# Nanobody design against a DUF5655 domain

The site on this DUF5655 domain-containing protein from Saprospirales posed a mixed chemical problem. A binder had to cover nonpolar helix side chains, meet the polar backbone of a strand and accommodate nearby acidic groups.

Target sequence: MCSDRTIDDIFAGKPDNLLLAFDALLTAVMPWEPQTVGAAVHAIVFTNRNAWLVVKPMSKVLDLKFYYDKPLQSPYLHKVGPMYGKKYPHHIRIASEEDLNDDIVDLLRWGFDFGLR

Starting nanobody: DVQLVESGGGLVNPGGSLRLSCAASGRTDSIISFGWFRQAPGKEREFVVAIVEGLIFFDAVSLEGRFTISRDNAKNTVYLQINSLRPEDTAVYYCASSRGTRPALVSRASYYDYWGQGTLVTVSS

Modelled complex:
């Protein structure tokens, strides 16, 4: 049973490149205000007015889940899940810091702005 | 060099509140992050909350709206407000600071360069 009380606990047993990818993600989005970052049971949650981004380290990738009120189209989306409430979960998967690019950051910005609504 | 001095600990009843202070002195212009850790008797030191520039990182389970961190840059002081105190909050609380540039490491004690002496919070059971 893993301890999910800190960022390190959530990344325990995962490949080192995922923590580097997470560090790159943090660096890209941390200037966006207001928000806080908190560790949950098995994911890291970014909250502005709402929980706008959920980051889950998996065995080989980071899963980045954000929300929007329409299903967006992009080659960087791993999937768009079914509507829940008035929003759709969108998933991006990255394995390394090199996978993070301006197009992905632009998608995340839509999720951040939606979270402020 | 940076010196950190915590204050504000004490004995409180369950449901009470405390505000801990951490005053930084010395070469404070190099500080990127402040963190609060705690160590209960017989337990390992654990991460509570940090502030990296303006971004707050917390353990969501430990901070179910009970912990608030704030920073007064003019006084080089960071505060930890602890509300709705519970017996399991009994611990020595440590302030720490870091010049580190990798925010993903904020929950690690080894990320922090300087530490205060600690201040004891005791919540009666």
């Amino acid at each position: 049973m893993c301890s999910d009380r800190t960022i390190d606990d959530i990344f325990a047993g995962k490949p080192d490149n995922l923590l580097l990818a997470f560090d790159a993600l943090l660096t890209a989005v941390m200037p966006w205000e207001p928000q806080t970052v908190g560790a949950a049971v098995h994911a890291i949650v970014f909250t502005n007015r709402n929980a706008w981004l959920v980051v889950k380290p998996m065995s080989k990738v980071l899963d980045l889940k954000f929300y929007y009120d329409k299903p967006l189209q992009s080659p960087y989306l791993h999937k768009v899940g079914p509507m829940y409430g008035k929003k759709y979960p969108h998933h991006i998967r990255i394995a390394s810091e090199e996978d993070l690019n301006d197009d992905i950051v632009d998608l995340l910005r839509w999720g951040f702005d939606f979270g402020l609504r | 060099d940076v010196q950190l001095v915590e204050s504000g600990g004490g004995l409180v009843n369950p449901g009470g509140s405390l505000r801990l202070s951490c005053a930084a002195s010395g070469r404070t212009d190099s500080i990127i992050s402040f963190g609060w850790f705690r160590q209960a008797p017989g337990k390992e030191r654990e991460f509570v909350v940090a502030i990296v520039e303006g971004l707050i990182f917390f353990d969501a389970v430990s901070l179910e709206g009970r912990f608030t961190i704030s920073r007064d840059n003019a006084k080089n002081t960071v505060y930890l407000q602890i509300n709705s105190l519970r017996p399991e909050d009994t611990a020595v609380y440590y302030c720490a600071s870091s010049r580190g540039t990798r925010p993903a490491l904020v929950s690690r004690a080894s990320y922090y360069d300087y530490w205060g002496q600690g201040t004891l919070v005791t919540v009666s059971s």

Numbering is sequential along each chain, with no antibody scheme applied. Initially, the binder's CDR2 lay along target Q35–V37 and reached I7, L26 and M30. CDR3 met the helix spanning target L19–L26, with binder R102 and R108 forming salt bridges to target D23 and D8.

All structures and binding effects here were computed, and none was measured experimentally. Each design was made from, and compared with, the best one so far, called the baseline.

## 1. F58E

F58E, in CDR2, left predicted binding about the same, and the baseline stayed. Glutamate lost the ring's packing on target T36 but kept the backbone hydrogen bonds to target V37 and A39. Although some framework contacts also disappeared, the ring seemed dispensable here.

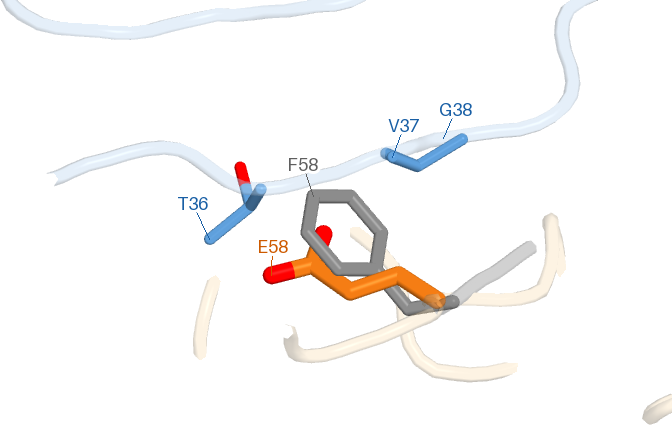
F58E beside target T36, V37 and G38, with the old side chain gray, the new one orange and target residues blue. Here and below, any dashes link polar atoms that lie close in one sampled model; the description keeps to bonds found in a majority of the models.

## 2. V52D

The CDR2 change V52D was predicted to bind more weakly and was dropped. Both side chains rested against target M30, so the likely cost was chemical: a carboxylate gives up favorable hydration beside a nonpolar methionine.

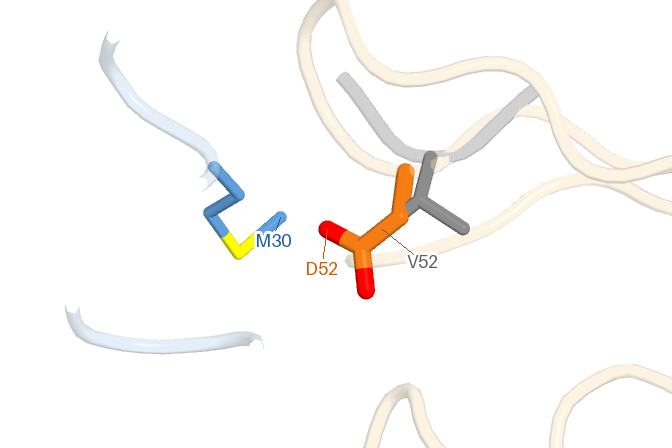
V52D beside target M30.

## 3. F58W + P103W

F58W + P103W was disfavored by the calculation and discarded. In CDR2, W58 added a hydrogen bond to target T36 and packing on V37 and G38. In CDR3, W103 exchanged proline's contact with target L26 for M30 and formed a backbone hydrogen bond to D23. The added contacts did not explain the result, and neither change was tested alone.

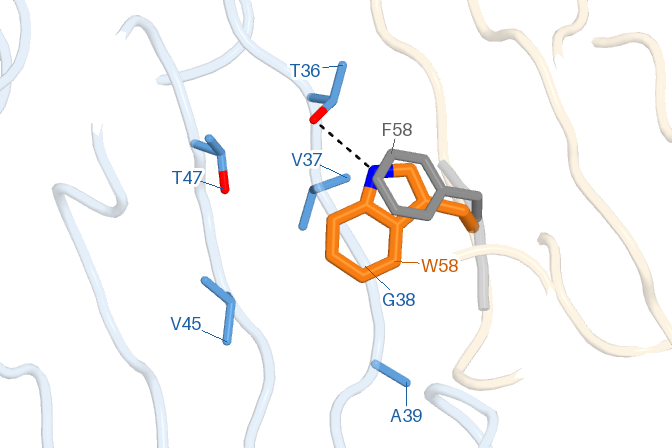
F58W with target T36, V37, G38 and A39.

## 4. S107K

With S107K in CDR3, the nanobody was a far poorer predicted binder, so serine stayed. Serine had sat against target T6, whereas the variant could not be placed reliably. A long, charged side chain may have fitted badly there, but no contacts were available to confirm this.

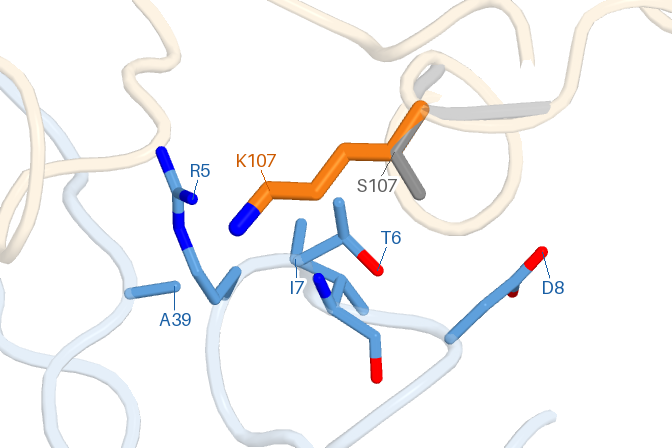
S107K, laid onto the baseline pose, near target R5, T6, I7 and D8.

## 5. A104V

A104V was predicted to bind more weakly and was not kept. This CDR3 alanine had nestled against target L19, F22 and D23, with a backbone hydrogen bond to D23. Valine lost that bond and the L19 contact, and binder R102 stopped packing on D23. The branched side chain probably crowded a snug site.

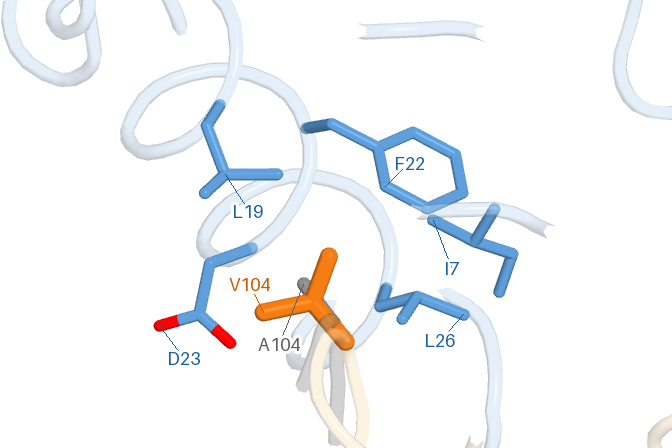
A104V among target L19, F22, D23 and L26.

## 6. S107Q

S107Q was favored by the calculation and became the baseline. Glutamine kept the contact with target T6, reached I7 and hydrogen-bonded to the I7 backbone. Its longer reach and neutral amide plausibly suited this spot. The pose also shifted, giving up the salt bridge from binder E46 to target R5 and the backbone bond from binder F58 to target A39.

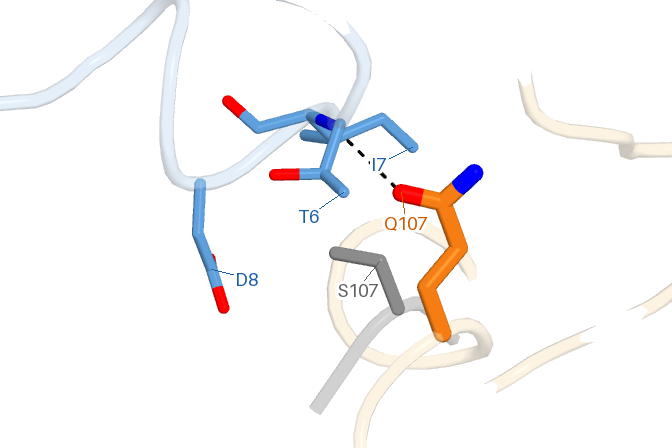
S107Q near target T6, I7 and D8.

## 7. I56F + F57L

The CDR2 pair I56F + F57L was strongly disfavored by the calculation and rejected. I56 had packed on target T36 and paired with the V37 backbone, while F57 had covered target I7, L26 and V37. Both replacements only grazed the strand. Either loss could have been responsible.

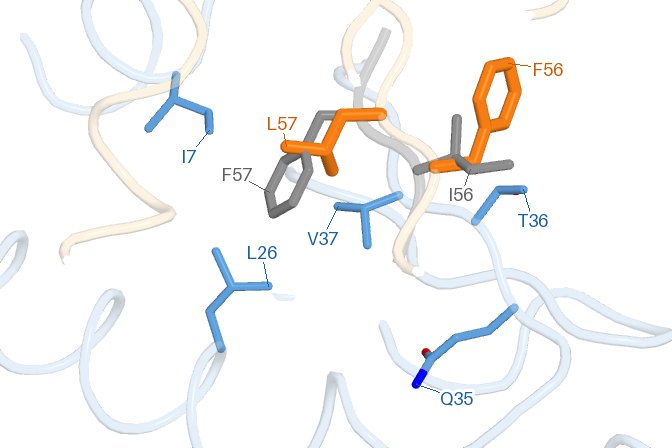
I56F + F57L with target I7, L26, Q35, T36 and V37.

## 8. L55V

L55V gave a poorer predicted binder, and leucine was retained. From CDR2, leucine had spanned target M30, Q35 and V37, but valine reached only M30. Binder F57 gained contact with M30, apparently too little to make up for the shorter side chain.

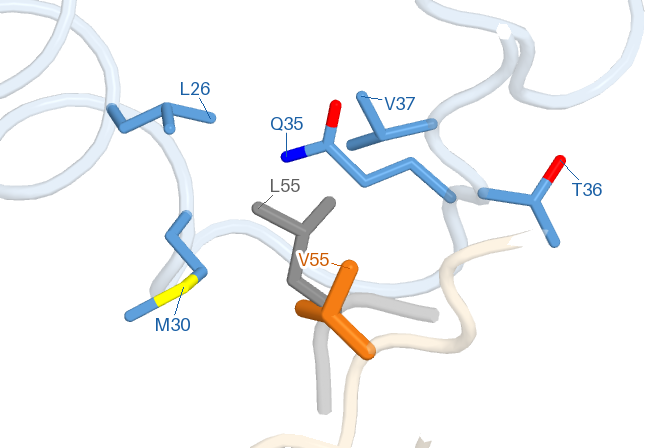
L55V with target M30, Q35 and V37.

## 9. L55E + F58G

L55E + F58G was predicted to bind far more weakly and was discarded. No dependable binding arrangement emerged. The changes put a charge where leucine had covered target M30 and V37, and a flexible glycine where the backbone had paired with V37. Either could plausibly have unsettled CDR2.

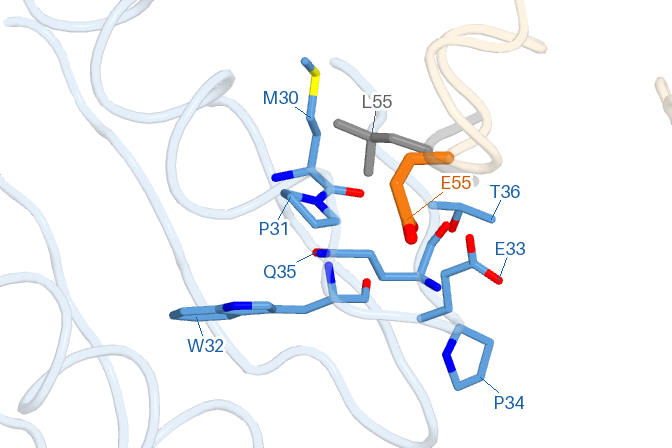
L55E, laid onto the baseline pose, near target M30, Q35 and T36.

## 10. E53G + I56T

E53G + I56T, both in CDR2, was predicted to bind more tightly and became the baseline. Position 53 stayed at the margin of target M30. T56 gave up isoleucine's packing on target T36, kept the backbone bond to V37 and added one to Q35. Binder G54 also paired with the target M30 backbone, and binder L55 reached target L26. Glycine's flexibility and threonine's strand preference may have helped the loop settle, though their effects were not separated.

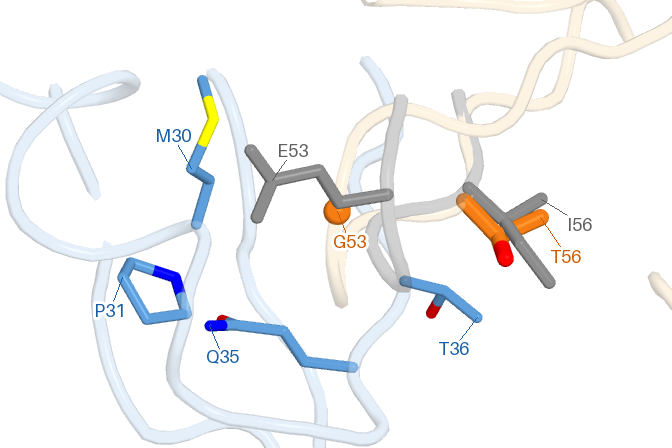
E53G + I56T near target M30, P31, Q35 and T36.

## 11. T101R

T101R, in CDR3, produced a better predicted binder and was carried forward. Threonine had only brushed target T27, arginine made no lasting target contact, and binder L55 lost its packing on target L26. The contacts did not account for the gain, though long-range attraction to the acidic target was one possibility.

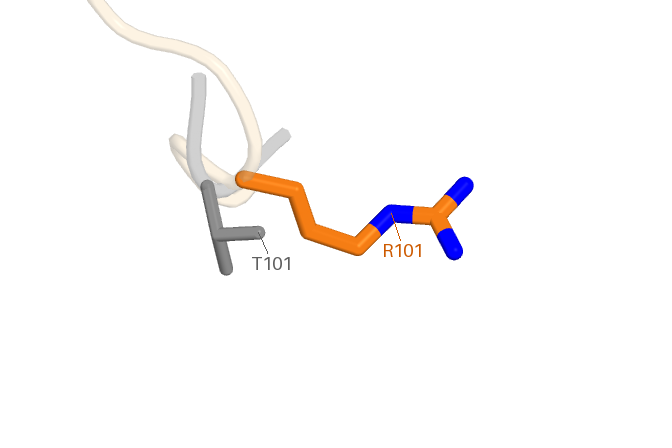
T101R, with no target residue close enough to be drawn.

## 12. F58D + A104V

The calculation strongly disfavored F58D + A104V, and the baseline stayed. D58 kept the backbone bond to target V37 but lost packing on T36. V104 preserved alanine's contacts this time, yet binder R102 and P103 lost packing on target D23 and M30, respectively. Valine had already been disfavored alone in design 5, while aspartate's share remained unknown.

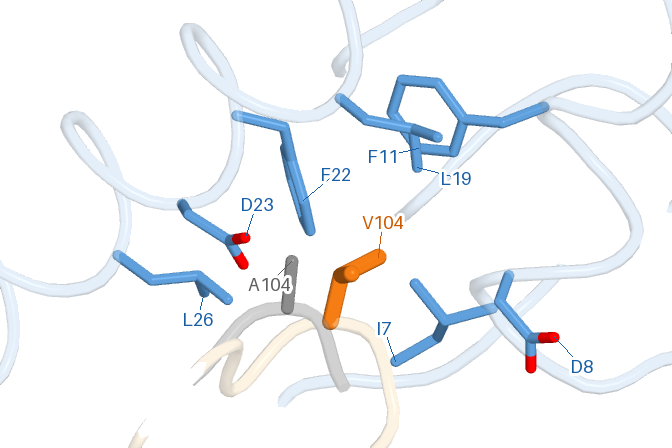
A104V among target I7, L19, F22, D23 and L26.

## 13. G53S + P103R

G53S + P103R was a much poorer predicted binder and was dropped. S53, like glycine, hardly met target M30. R103 gained a salt bridge to target D23 and a hydrogen bond to T27, but abandoned proline's packing on D23, L26 and M30. The pose shifted, and CDR2 lost its backbone bonds to target M30 and Q35. The new polar contacts apparently could not offset these losses.

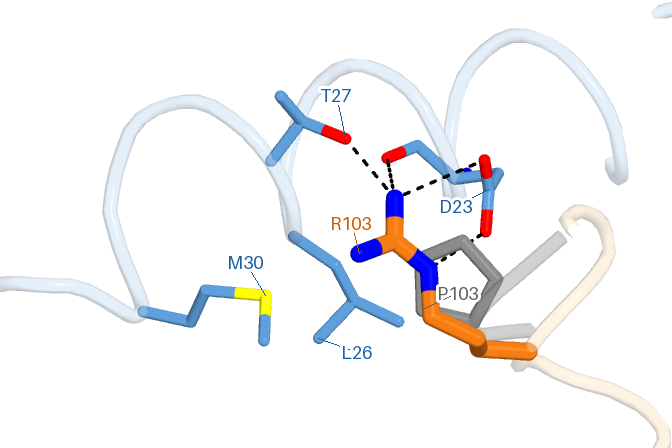
P103R with target D23, L26, T27 and M30.

## 14. T56K + A104N

T56K + A104N was predicted to bind far more weakly, and neither change was kept. K56 packed on target T36 but lost the backbone bond to Q35. N104 lost contact with target L19, and binder R102 and P103 lost the same packing as in design 12. This again suggested limited room at 104, although lysine may also have contributed.

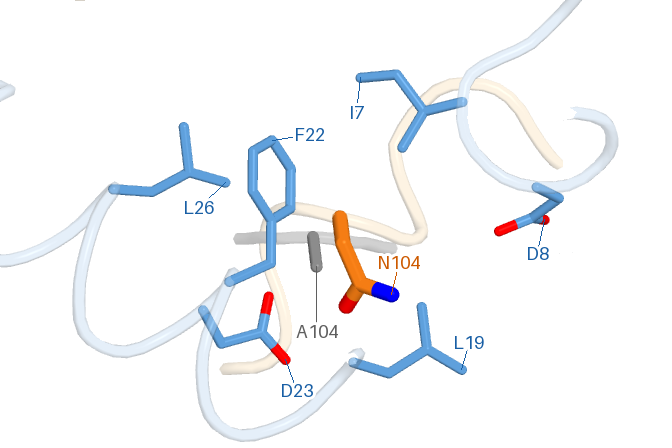
A104N among target L19, F22, D23 and L26.

## 15. G53E + F57I

G53E + F57I was strongly disfavored by the calculation and rejected. E53 packed on target M30, but I57 only skimmed I7 and V37 and lost L26. The CDR2 backbone bonds to target M30 and Q35 disappeared too. As in design 7, an aliphatic side chain did not reproduce the ring's coverage, but the accompanying change prevented a clean attribution.

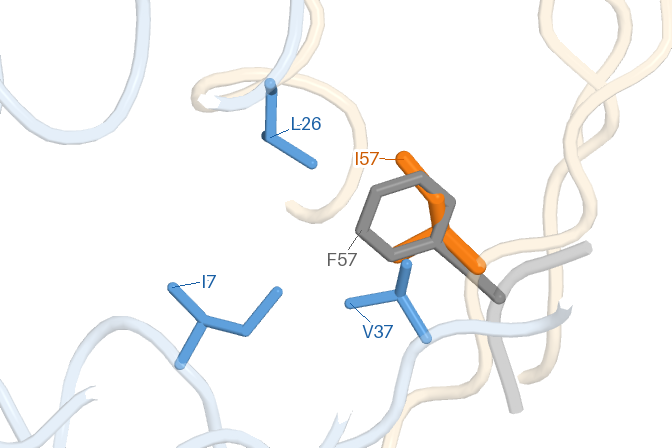
F57I with target I7, L26 and V37.

## 16. Q107G

Q107G made a far poorer predicted binder, so glutamine stayed. Glycine lost the packing on target T6 and I7 and the hydrogen bond to the I7 backbone. The pose shifted, and CDR2 lost backbone bonds to target M30 and Q35, suggesting that glutamine had helped position the whole nanobody.

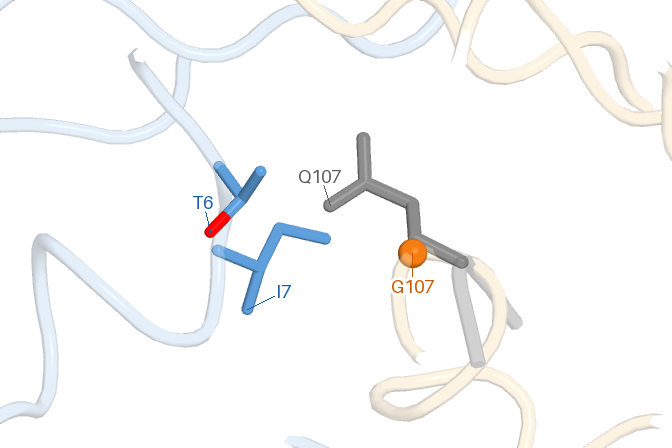
Q107G beside target T6 and I7.

## 17. I32V

I32V, in CDR1, was neither favored nor disfavored by the calculation and was not adopted. Both residues lay at the fringe of target M30, where trimming one carbon probably mattered little.

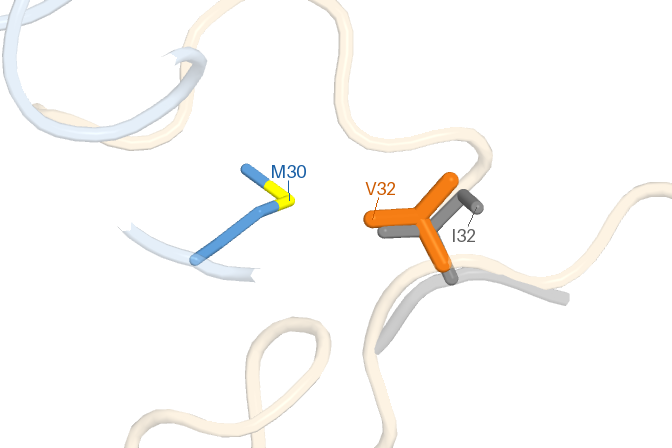
I32V near target M30.

## The resulting nanobody

The best was design 11, carrying E53G + I56T + T101R + S107Q. It was predicted to bind far more tightly than the starting nanobody, with a confidently modelled interface.

Final sequence: DVQLVESGGGLVNPGGSLRLSCAASGRTDSIISFGWFRQAPGKEREFVVAIVGGLTFFDAVSLEGRFTISRDNAKNTVYLQINSLRPEDTAVYYCASSRGRRPALVQRASYYDYWGQGTLVTVSS

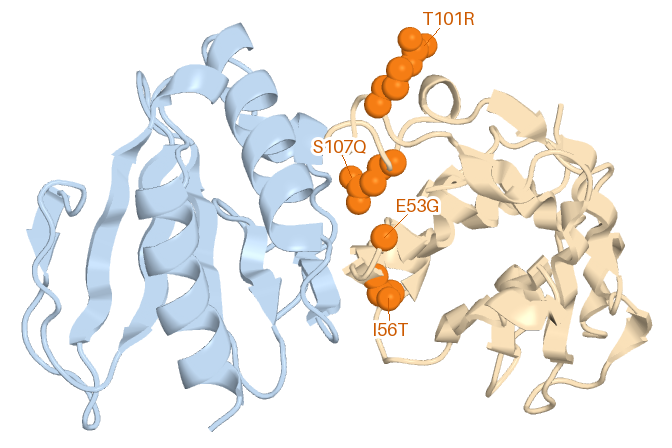
The final complex, with the target pale blue, the binder pale orange and side chains that differ from the start as orange spheres.

## What the predictions favored

In CDR2, the predictions favored backbone pairing with target M30, Q35 and V37, seen with glycine at binder position 53 and threonine at 56. Nonpolar V52, L55 and F57 covered the target patch of I7, L26, M30 and V37. A negative charge at 52 and a shorter side chain at 55 were disfavored, as were both paired changes that removed the ring at 57. Position 58 tolerated glutamate and position 32 tolerated valine.

In CDR3, the predictions favored a small alanine at 104 against target L19, F22 and D23, and glutamine at 107 reaching the target I7 backbone. Proline at 103 covered target L26 and M30, though it was never replaced alone. Arginine at 101 was favored without steady contact. Binder R102 and R108 kept their salt bridges to target D23 and D8 but were never varied. The calculations argued against extra bulk at 104, lysine or glycine at 107, and new contacts gained at the expense of nonpolar packing and CDR2 backbone pairing.